The surface this binder covers is mostly loop, with a short helix along one side. It offers exposed tyrosines, a pair of loop serines, a turn containing asparagine and glycine, and several positively charged lysines. It belongs to a C40 family peptidase from Bacteroidota, and the binder is a helical minibinder of 69 residues. Every structure and every shift in binding described here comes from computation, and none has been checked by experiment.

The target: MNKDKPETTVTGNTLEEKLGITSKEIKQSKLYSFIDEWYGAPYKYGGCLKSGVDCSCFTDLLYESVYDRKTARSSGDIFKECDKISNENLKEGDLVFFITNGKSISHVGIYLKNDKFVHASSSKGVIISDLKEAYYKKTFYSAGRLKHTS

The starting binder: YSEEEAYEIADIFFEELFEDMDDEEVERLLGNPDIVRRKFTAFLRDNGIPIDEEFQEYFDKILEFYRDN

Structure prediction before any mutation:
Amino acid sequence: MNKDKPETTVTGNTLEEKLGITSKEIKQSKLYSFIDEWYGAPYKYGGCLKSGVDCSCFTDLLYESVYDRKTARSSGDIFKECDKISNENLKEGDLVFFITNGKSISHVGIYLKNDKFVHASSSKGVIISDLKEAYYKKTFYSAGRLKHTS
Amino acid sequence: YSEEEAYEIADIFFEELFEDMDDEEVERLLGNPDIVRRKFTAFLRDNGIPIDEEFQEYFDKILEFYRDN
Repeated sequence: MNKDKPETTVTGNTLEEKLGITSKEIKQSKLYSFIDEWYGAPYKYGGCLKSGVDCSCFTDLLYESVYDRKTARSSGDIFKECDKISNENLKEGDLVFFITNGKSISHVGIYLKNDKFVHASSSKGVIISDLKEAYYKKTFYSAGRLKHTS
Repeated sequence: YSEEEAYEIADIFFEELFEDMDDEEVERLLGNPDIVRRKFTAFLRDNGIPIDEEFQEYFDKILEFYRDN
């Protein structure tokens, strides 16, 4: 459990700094509270725990906790559950998909605001990143909005 | 190591490589694939990861994807 004595209070990696929001706003939001609780959780391929989580299971856990919805297990299958949307129509909770292996959708994150998205990064664990960073621009595939079940 | 581990290692490499670069710097670096390959070799050495021929092939395909995209 990473809640006690988080390093985020002594570094420049806090949600407040990344998103320009207050501690009060975090506490009043299911979404931001979930992200705050998971921030810095390490990456683990195939993982679904705070001790190790991958990008798509993080997405599924967030969606279940915050939006009461389930997603598919892999990033490619999650995309199949989405309507494709243009970047200018991104809203909080929409999904952003990347190709990092040179051949297929291999990474997913959850859009927040101002080009910021949260994801389980393979190198840094659960963090907020910016779609304008060169790496994410280079690997970006598509935005998507999870379809309603029918 | 497996194909999935190779992709993960390359993913970490490129994420860290581009972290503080702007688009022009990225394109300039990608225009010099031999430099990128040397940086990758150094990355593997610094992390104690052995290199084999199959991993080199995976890496080369991923590098061409970044250069084409």

The binder's first helix runs past the target's Thr100 to Lys103 loop, its Ser121 to Lys124 stretch and its Tyr135. The second meets the target helix spanning Ala134 to Thr139, and the fourth reaches both that helix and the loop. Each variant is built on the best design so far, the incumbent, and compared with it.

Is the binder weaker or stronger with Tyr58Gln, which replaces a fourth-helix tyrosine that has no lasting contact with the target? Stronger, by prediction, and the variant becomes the incumbent. The glutamine finds no steady partner here either, so the contacts do not explain the gain.

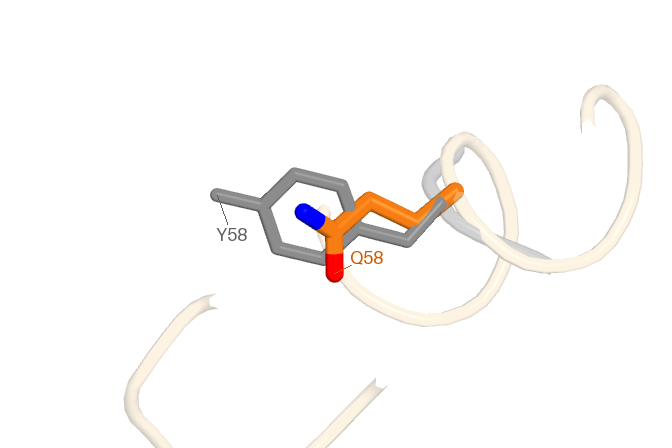
Tyr58Gln, with the old side chain gray and the new one orange; target residues, blue in close-ups, are too distant to appear. The close-ups each come from a single predicted structure, whose polar contacts are dashed; only those that persist from model to model count as bonds in the text.

Does Val26Trp/Tyr66Glu raise affinity? Val26, in the second helix, rests against the target's Ala134 and Lys138. Tyr66, in the fourth, lies against the target's Tyr135, Lys138 and Thr139, and its backbone hydrogen-bonds to that lysine. No, predicted affinity falls sharply, and the incumbent stays. The variant cannot be placed reliably on the target. Tryptophan may be too bulky, or glutamate too polar, but the effects cannot be separated.

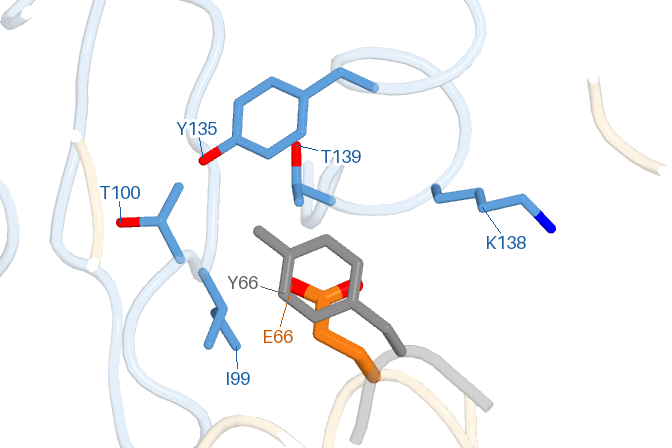
Tyr66Glu beside the target's Tyr135, Lys138 and Thr139.

Does Tyr7Phe/Ile12Glu/Asp23Glu improve, impair or maintain binding? In the first helix, Tyr7 touches the target's Asn101 and hydrogen-bonds to its Lys103, while Ile12 covers its Ser122 and Ser123. Asp23, in the second, pairs with the target's Lys137. It likely impairs binding, and is dropped. Glu23 keeps the salt bridge, but Phe7 lacks the hydroxyl for the hydrogen bond, Glu12 leaves Ser122, and the binder's Asn69 loses its bond to the target's Lys138 backbone. Any of these losses could contribute.

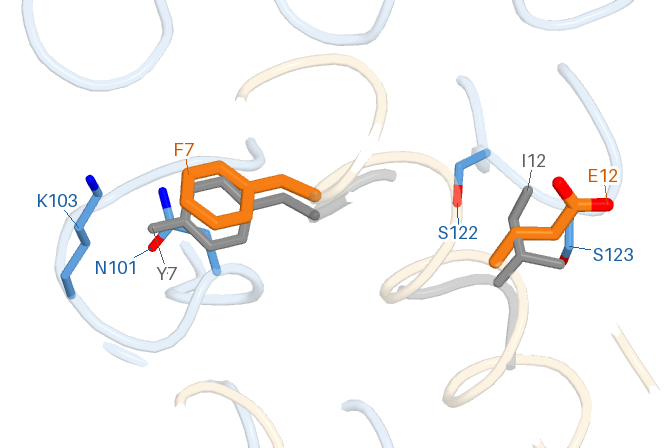
Tyr7Phe and Ile12Glu with the target's Asn101, Lys103, Ser122 and Ser123.

True or false: Tyr7Leu/Glu19Tyr/Leu30Trp strengthens binding? Besides Tyr7, with its hold on the target's Asn101 and Lys103, this replaces first-helix Glu19, salt-bridged to the target's Lys124, and second-helix Leu30, which grazes its Lys138. False; predicted binding is much weaker, and the incumbent stands. No dependable bound arrangement emerges. Tyrosine cannot supply the charge that paired with Lys124, though the other mutations may share the blame.

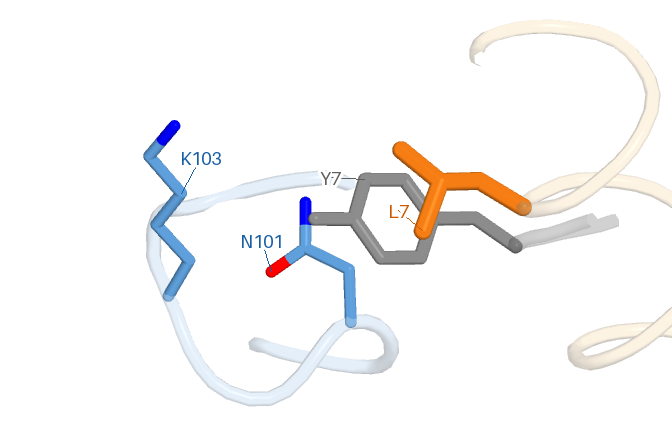
Tyr7Leu near the target's Asn101 and Lys103.

How would the binder fare with Asp11Ile/Lys61Ile? Asp11, in the first helix, touches the target's Thr100 and hydrogen-bonds to its Ser122 and Tyr135, while Lys61, in the fourth, has no regular partner. Likely better than the incumbent, so both mutations carry forward. Ile11 now sits against the target's Thr100 and Asn101, and Ile61 against its Gly102 and Lys103. The binder's Glu15 also trades a bond to the target's Tyr136 for one to its Ser123 backbone. Nonpolar cover along the loop plausibly outweighs the lost hydrogen bonds, although neither isoleucine can be credited alone.

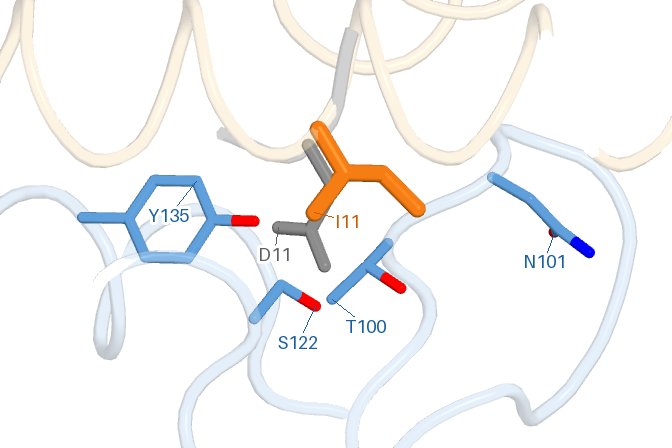
Asp11Ile among the target's Thr100, Asn101, Ser122 and Tyr135.

Weaker or stronger with Ile62Tyr, at a fourth-helix position that leans on the target's Asn101? Much weaker in the prediction, so isoleucine stays. The tyrosine still meets Asn101, but the binder's Tyr7 leaves the target's Lys103 for its Thr100 and Ser106. This suggests that the larger ring disturbs the fit around the loop.

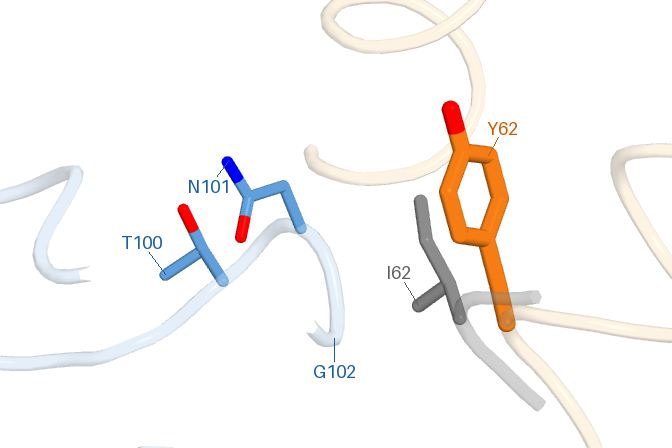
Ile62Tyr beside the target's Thr100, Asn101 and Gly102.

Is Glu16Asn/Glu19Trp/Phe65Tyr a gain in affinity? First-helix Glu16 brushes the target's Ser123, Glu19 pairs with its Lys124, and fourth-helix Phe65 presses against its Ile99 and Gly102. No, computed affinity drops steeply, and the variant is discarded. Its position on the target is uncertain. Removing Glu19's charge is again a suspect, as is adding a hydroxyl to a closely fitted ring.

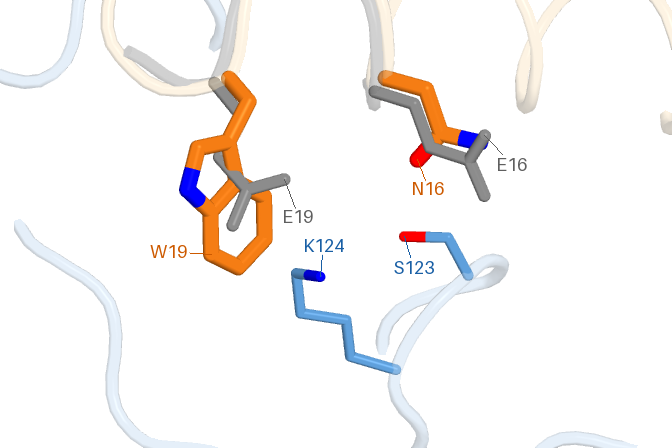
Glu19Trp and Glu16Asn, overlaid on the incumbent's pose, with the target's Ser123 and Lys124.

Would Glu27Trp improve, impair or maintain binding, given that this second-helix glutamate forms a salt bridge with the target's Lys138? It likely impairs it, and glutamate is retained. Tryptophan only skims the lysine, apparently a poor exchange for an opposite charge.

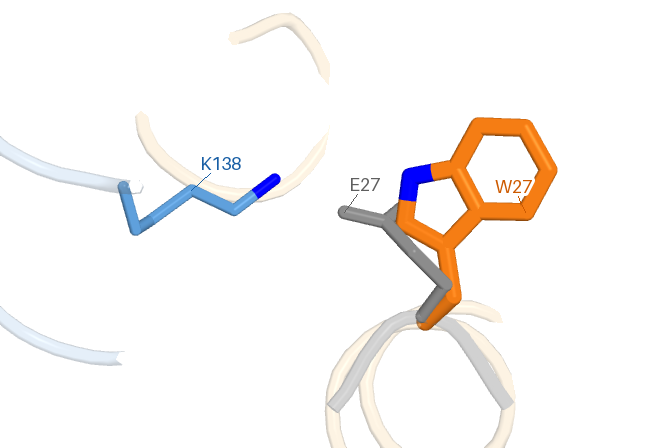
Glu27Trp next to the target's Lys138.

True or false: binding tightens with Glu4Tyr, at a first-helix position in faint contact with the target's Tyr45? False; modelled binding weakens, and the mutation is left behind. The new ring only grazes the target's Tyr43, while the binder's Tyr7 loses hold of the target's Lys103. The extra bulk seems to buy little packing and may unsettle nearby contacts.

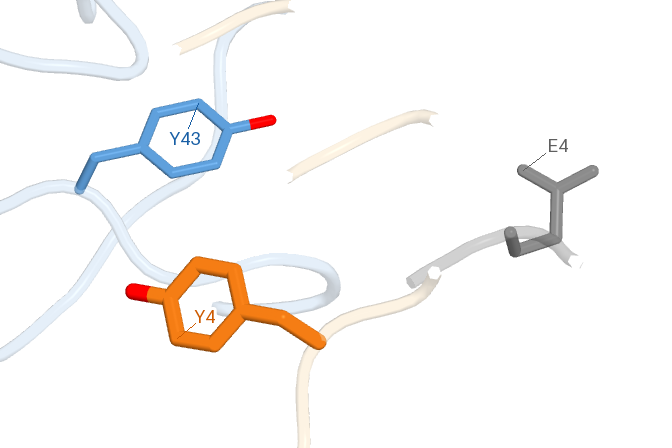
Glu4Tyr near the target's Tyr43, with the earlier binder overlaid on the new pose.

How would the binder do with Phe65Leu, which removes the ring lying over the target's Ile99 and Gly102? Likely far worse than the incumbent, which stays. No trustworthy complex is predicted, and this time a single mutation is responsible. Glycine leaves the backbone exposed, and a flat ring probably covers it better than a shorter, branched leucine can.

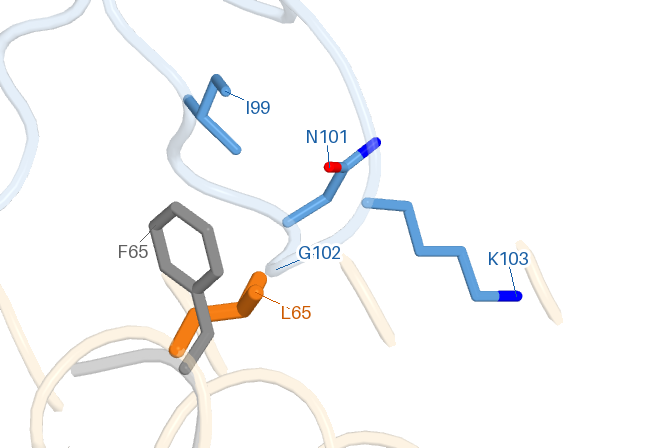
Phe65Leu, overlaid on the incumbent's pose, with the target's Ile99, Asn101, Gly102 and Lys103.

Weaker or stronger with Tyr66Leu? The tyrosine lies against the target's Tyr135, Lys138 and Thr139, and by now also hydrogen-bonds to its Thr100 backbone. Stronger, by prediction, making this the new incumbent. Leu66 keeps only the bond from its own backbone to Lys138, and the binder's Tyr7 parts from the target's Lys103. The contacts do not account for the improvement.

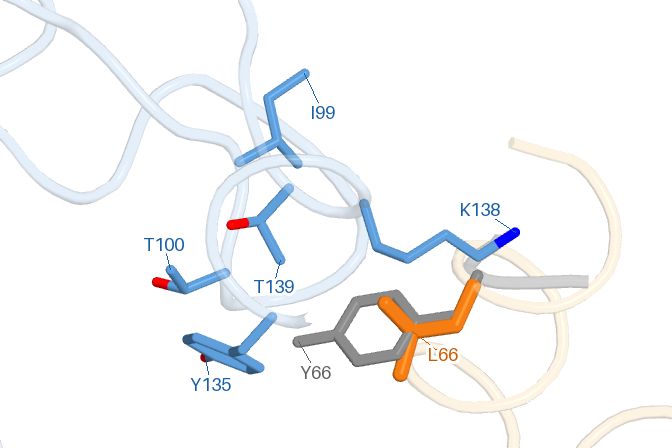
Tyr66Leu among the target's Thr100, Tyr135, Lys138 and Thr139.

Does affinity rise with Glu57Ala, at a fourth-helix site with no persistent target contact? No, predicted affinity is about the same, and the incumbent holds. Alanine makes no steady contact either, which probably explains the indifference.

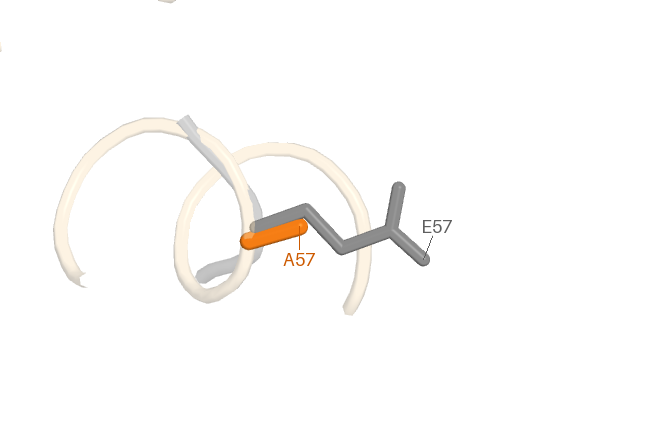
Glu57Ala, with no target residue near enough to show.

Does Glu4Gln/Glu25Arg/Asp52Ser improve, impair or maintain binding? Glu4 now rests on the target's Tyr45, whereas second-helix Glu25 and loop residue Asp52 do not engage the target. It likely impairs binding, and is set aside. Gln4 keeps the Tyr45 contact and the other two remain unengaged, but the binder's Glu8 loses a hydrogen bond to the target's Ser122. Making the binder more positive may suit this lysine-rich surface poorly, though the contacts do not establish that.

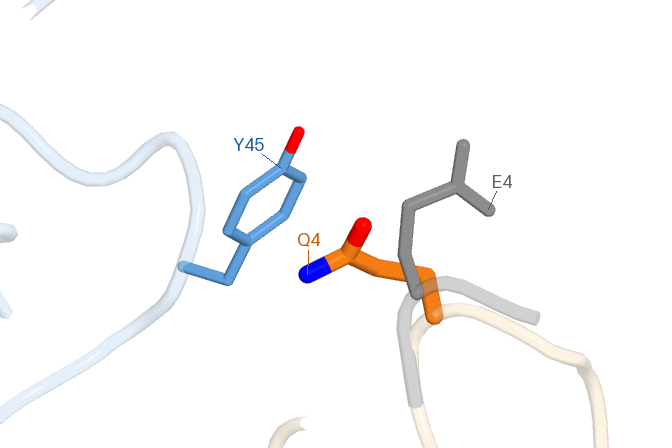
Glu4Gln beside the target's Tyr45.

True or false: Glu3Ala, which removes a first-helix salt bridge to the target's Lys103, strengthens binding? False; computed binding is essentially unchanged, and Glu3 remains. Alanine supplies no replacement contact, so this bridge near the end of the chain appears to contribute little.

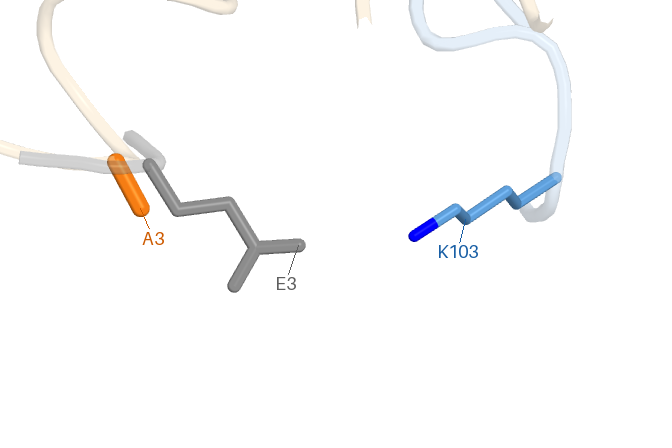
Glu3Ala near the target's Lys103.

How would Tyr7Glu/Ile11Thr fare, with Tyr7 currently against the target's Asn101 and Ile11 against its Thr100? Likely on par with the incumbent, so it is not adopted. Glu7 hydrogen-bonds to Asn101 and forms a salt bridge with the target's Lys103, while Thr11 bonds to the Thr100 backbone. Losses elsewhere, including the contact between the binder's Phe14 and the target's Tyr135, may cancel these additions.

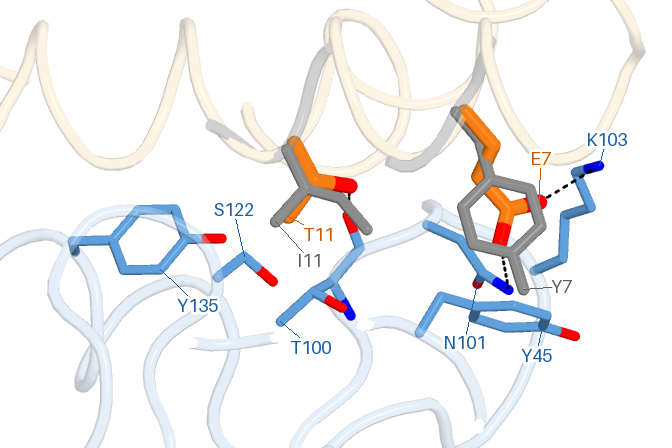
Tyr7Glu and Ile11Thr with the target's Thr100, Asn101, Lys103 and Tyr135.

Weaker or stronger with Glu4Gln/Tyr7Glu/Glu53Pro? Glu4 touches the target's Tyr45, Tyr7 its Asn101, and Glu53, at the start of the fourth helix, has no steady partner. Stronger, the prediction says, and all three join the incumbent. Gln4 stays on Tyr45, Glu7 keeps Asn101 and pairs with the target's Lys103, and the binder's Ile11 regains contact with Asn101. The salt bridge may pay off when Ile11 is retained, or proline may steady the start of its helix. Both Gln4 and Glu7 appear in earlier variants that bring no gain, so the credit belongs to the combination.

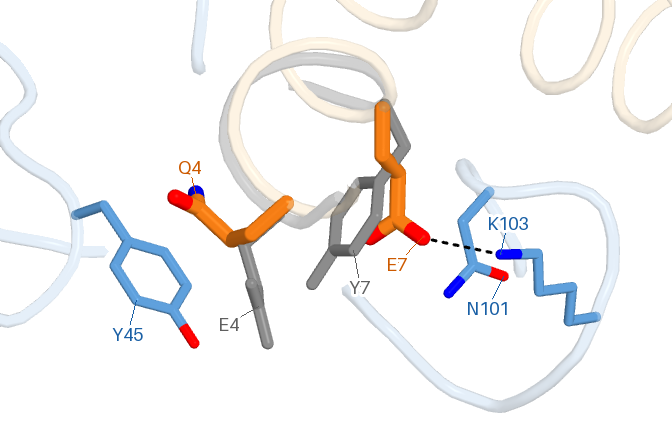
Tyr7Glu and Glu4Gln with the target's Tyr45, Asn101 and Lys103.

Is Leu63Gln, at a fourth-helix position that does not engage the target, a gain-of-affinity mutation? No, expected affinity hardly moves, and leucine stays. Glutamine also finds no target partner, consistent with a site that matters little to the interface.

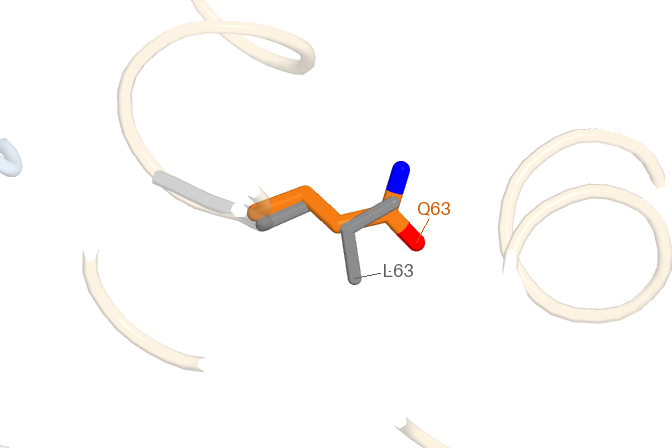
Leu63Gln, with no target residue close by.

Would Glu8Gln improve, impair or maintain binding, where the first-helix glutamate lightly brushes the target's Tyr43 and Tyr45? It likely maintains it, leaving the incumbent in place. Glutamine settles more closely against Tyr45 with no evident benefit, suggesting that the charge here is unimportant.

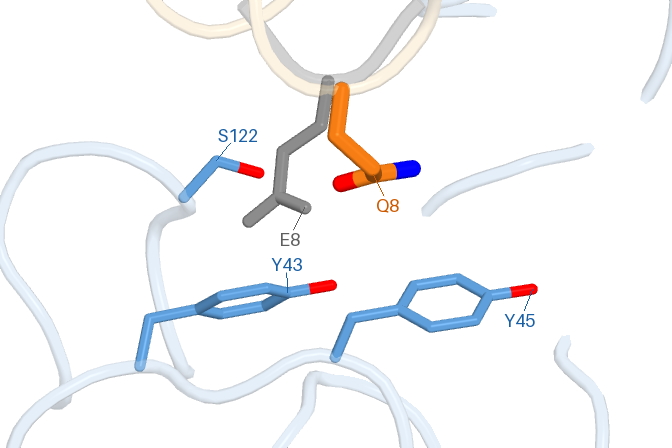
Glu8Gln near the target's Tyr43, Tyr45 and Ser122.

How would the binder fare with Arg38Gly, which removes a third-helix side chain with no stable target contact? Likely on par with the incumbent, which is kept. Glycine adds no contact, and although it often destabilizes helices, no clear cost shows here.

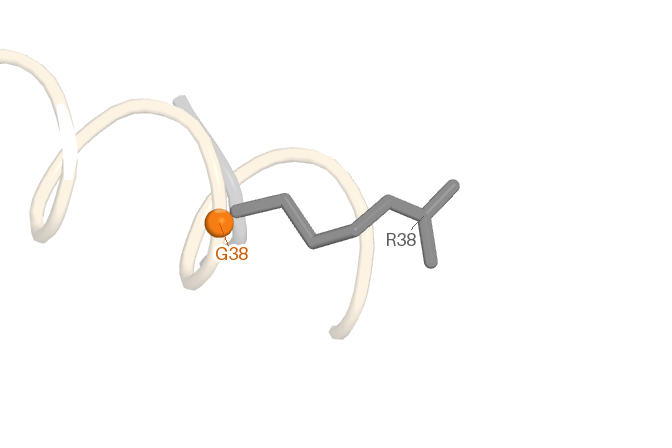
Arg38Gly, with no target residue within range.

The best design overall is the one produced by Glu4Gln/Tyr7Glu/Glu53Pro. Relative to the start it carries Glu4Gln/Tyr7Glu/Asp11Ile/Glu53Pro/Tyr58Gln/Lys61Ile/Tyr66Leu, and it is predicted to bind far better, with a confidently modelled interface.

Its sequence: YSEQEAEEIAIIFFEELFEDMDDEEVERLLGNPDIVRRKFTAFLRDNGIPIDPEFQEQFDIILEFLRDN

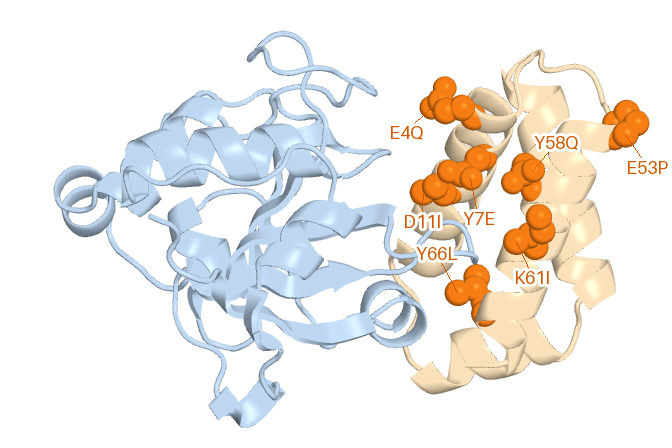
The whole final complex, with the target pale blue, the binder pale orange and the side chains that differ from the start as orange spheres.

The predictions favor a binder that surrounds the target's Ile99 to Lys103 loop with closely fitting nonpolar side chains. The clearest cases are the binder's Phe65, where leucine is a poor substitute, and Ile62, where tyrosine is. Ile11 and Ile61, introduced together, extend that cover, while Glu7 and Gln58 give the target's Lys103 polar partners in the final model. At binder position 66, leucine is favored over tyrosine despite touching less of the target.

Beyond the loop, the favored design sets acids against lysines: the binder's Glu19, Asp23 and Glu27 meet the target's Lys124, Lys137 and Lys138 respectively, though only Glu27 is tested alone. The binder's Glu15 hydrogen-bonds to the target's serines and its Phe18 rests on the target's Tyr135, but neither is varied. Binder positions 3, 8, 38, 57 and 63 tolerate the mutations tried. The main thing to avoid is new aromatic bulk at the interface, since every variant that introduces a tyrosine or tryptophan is predicted to bind worse.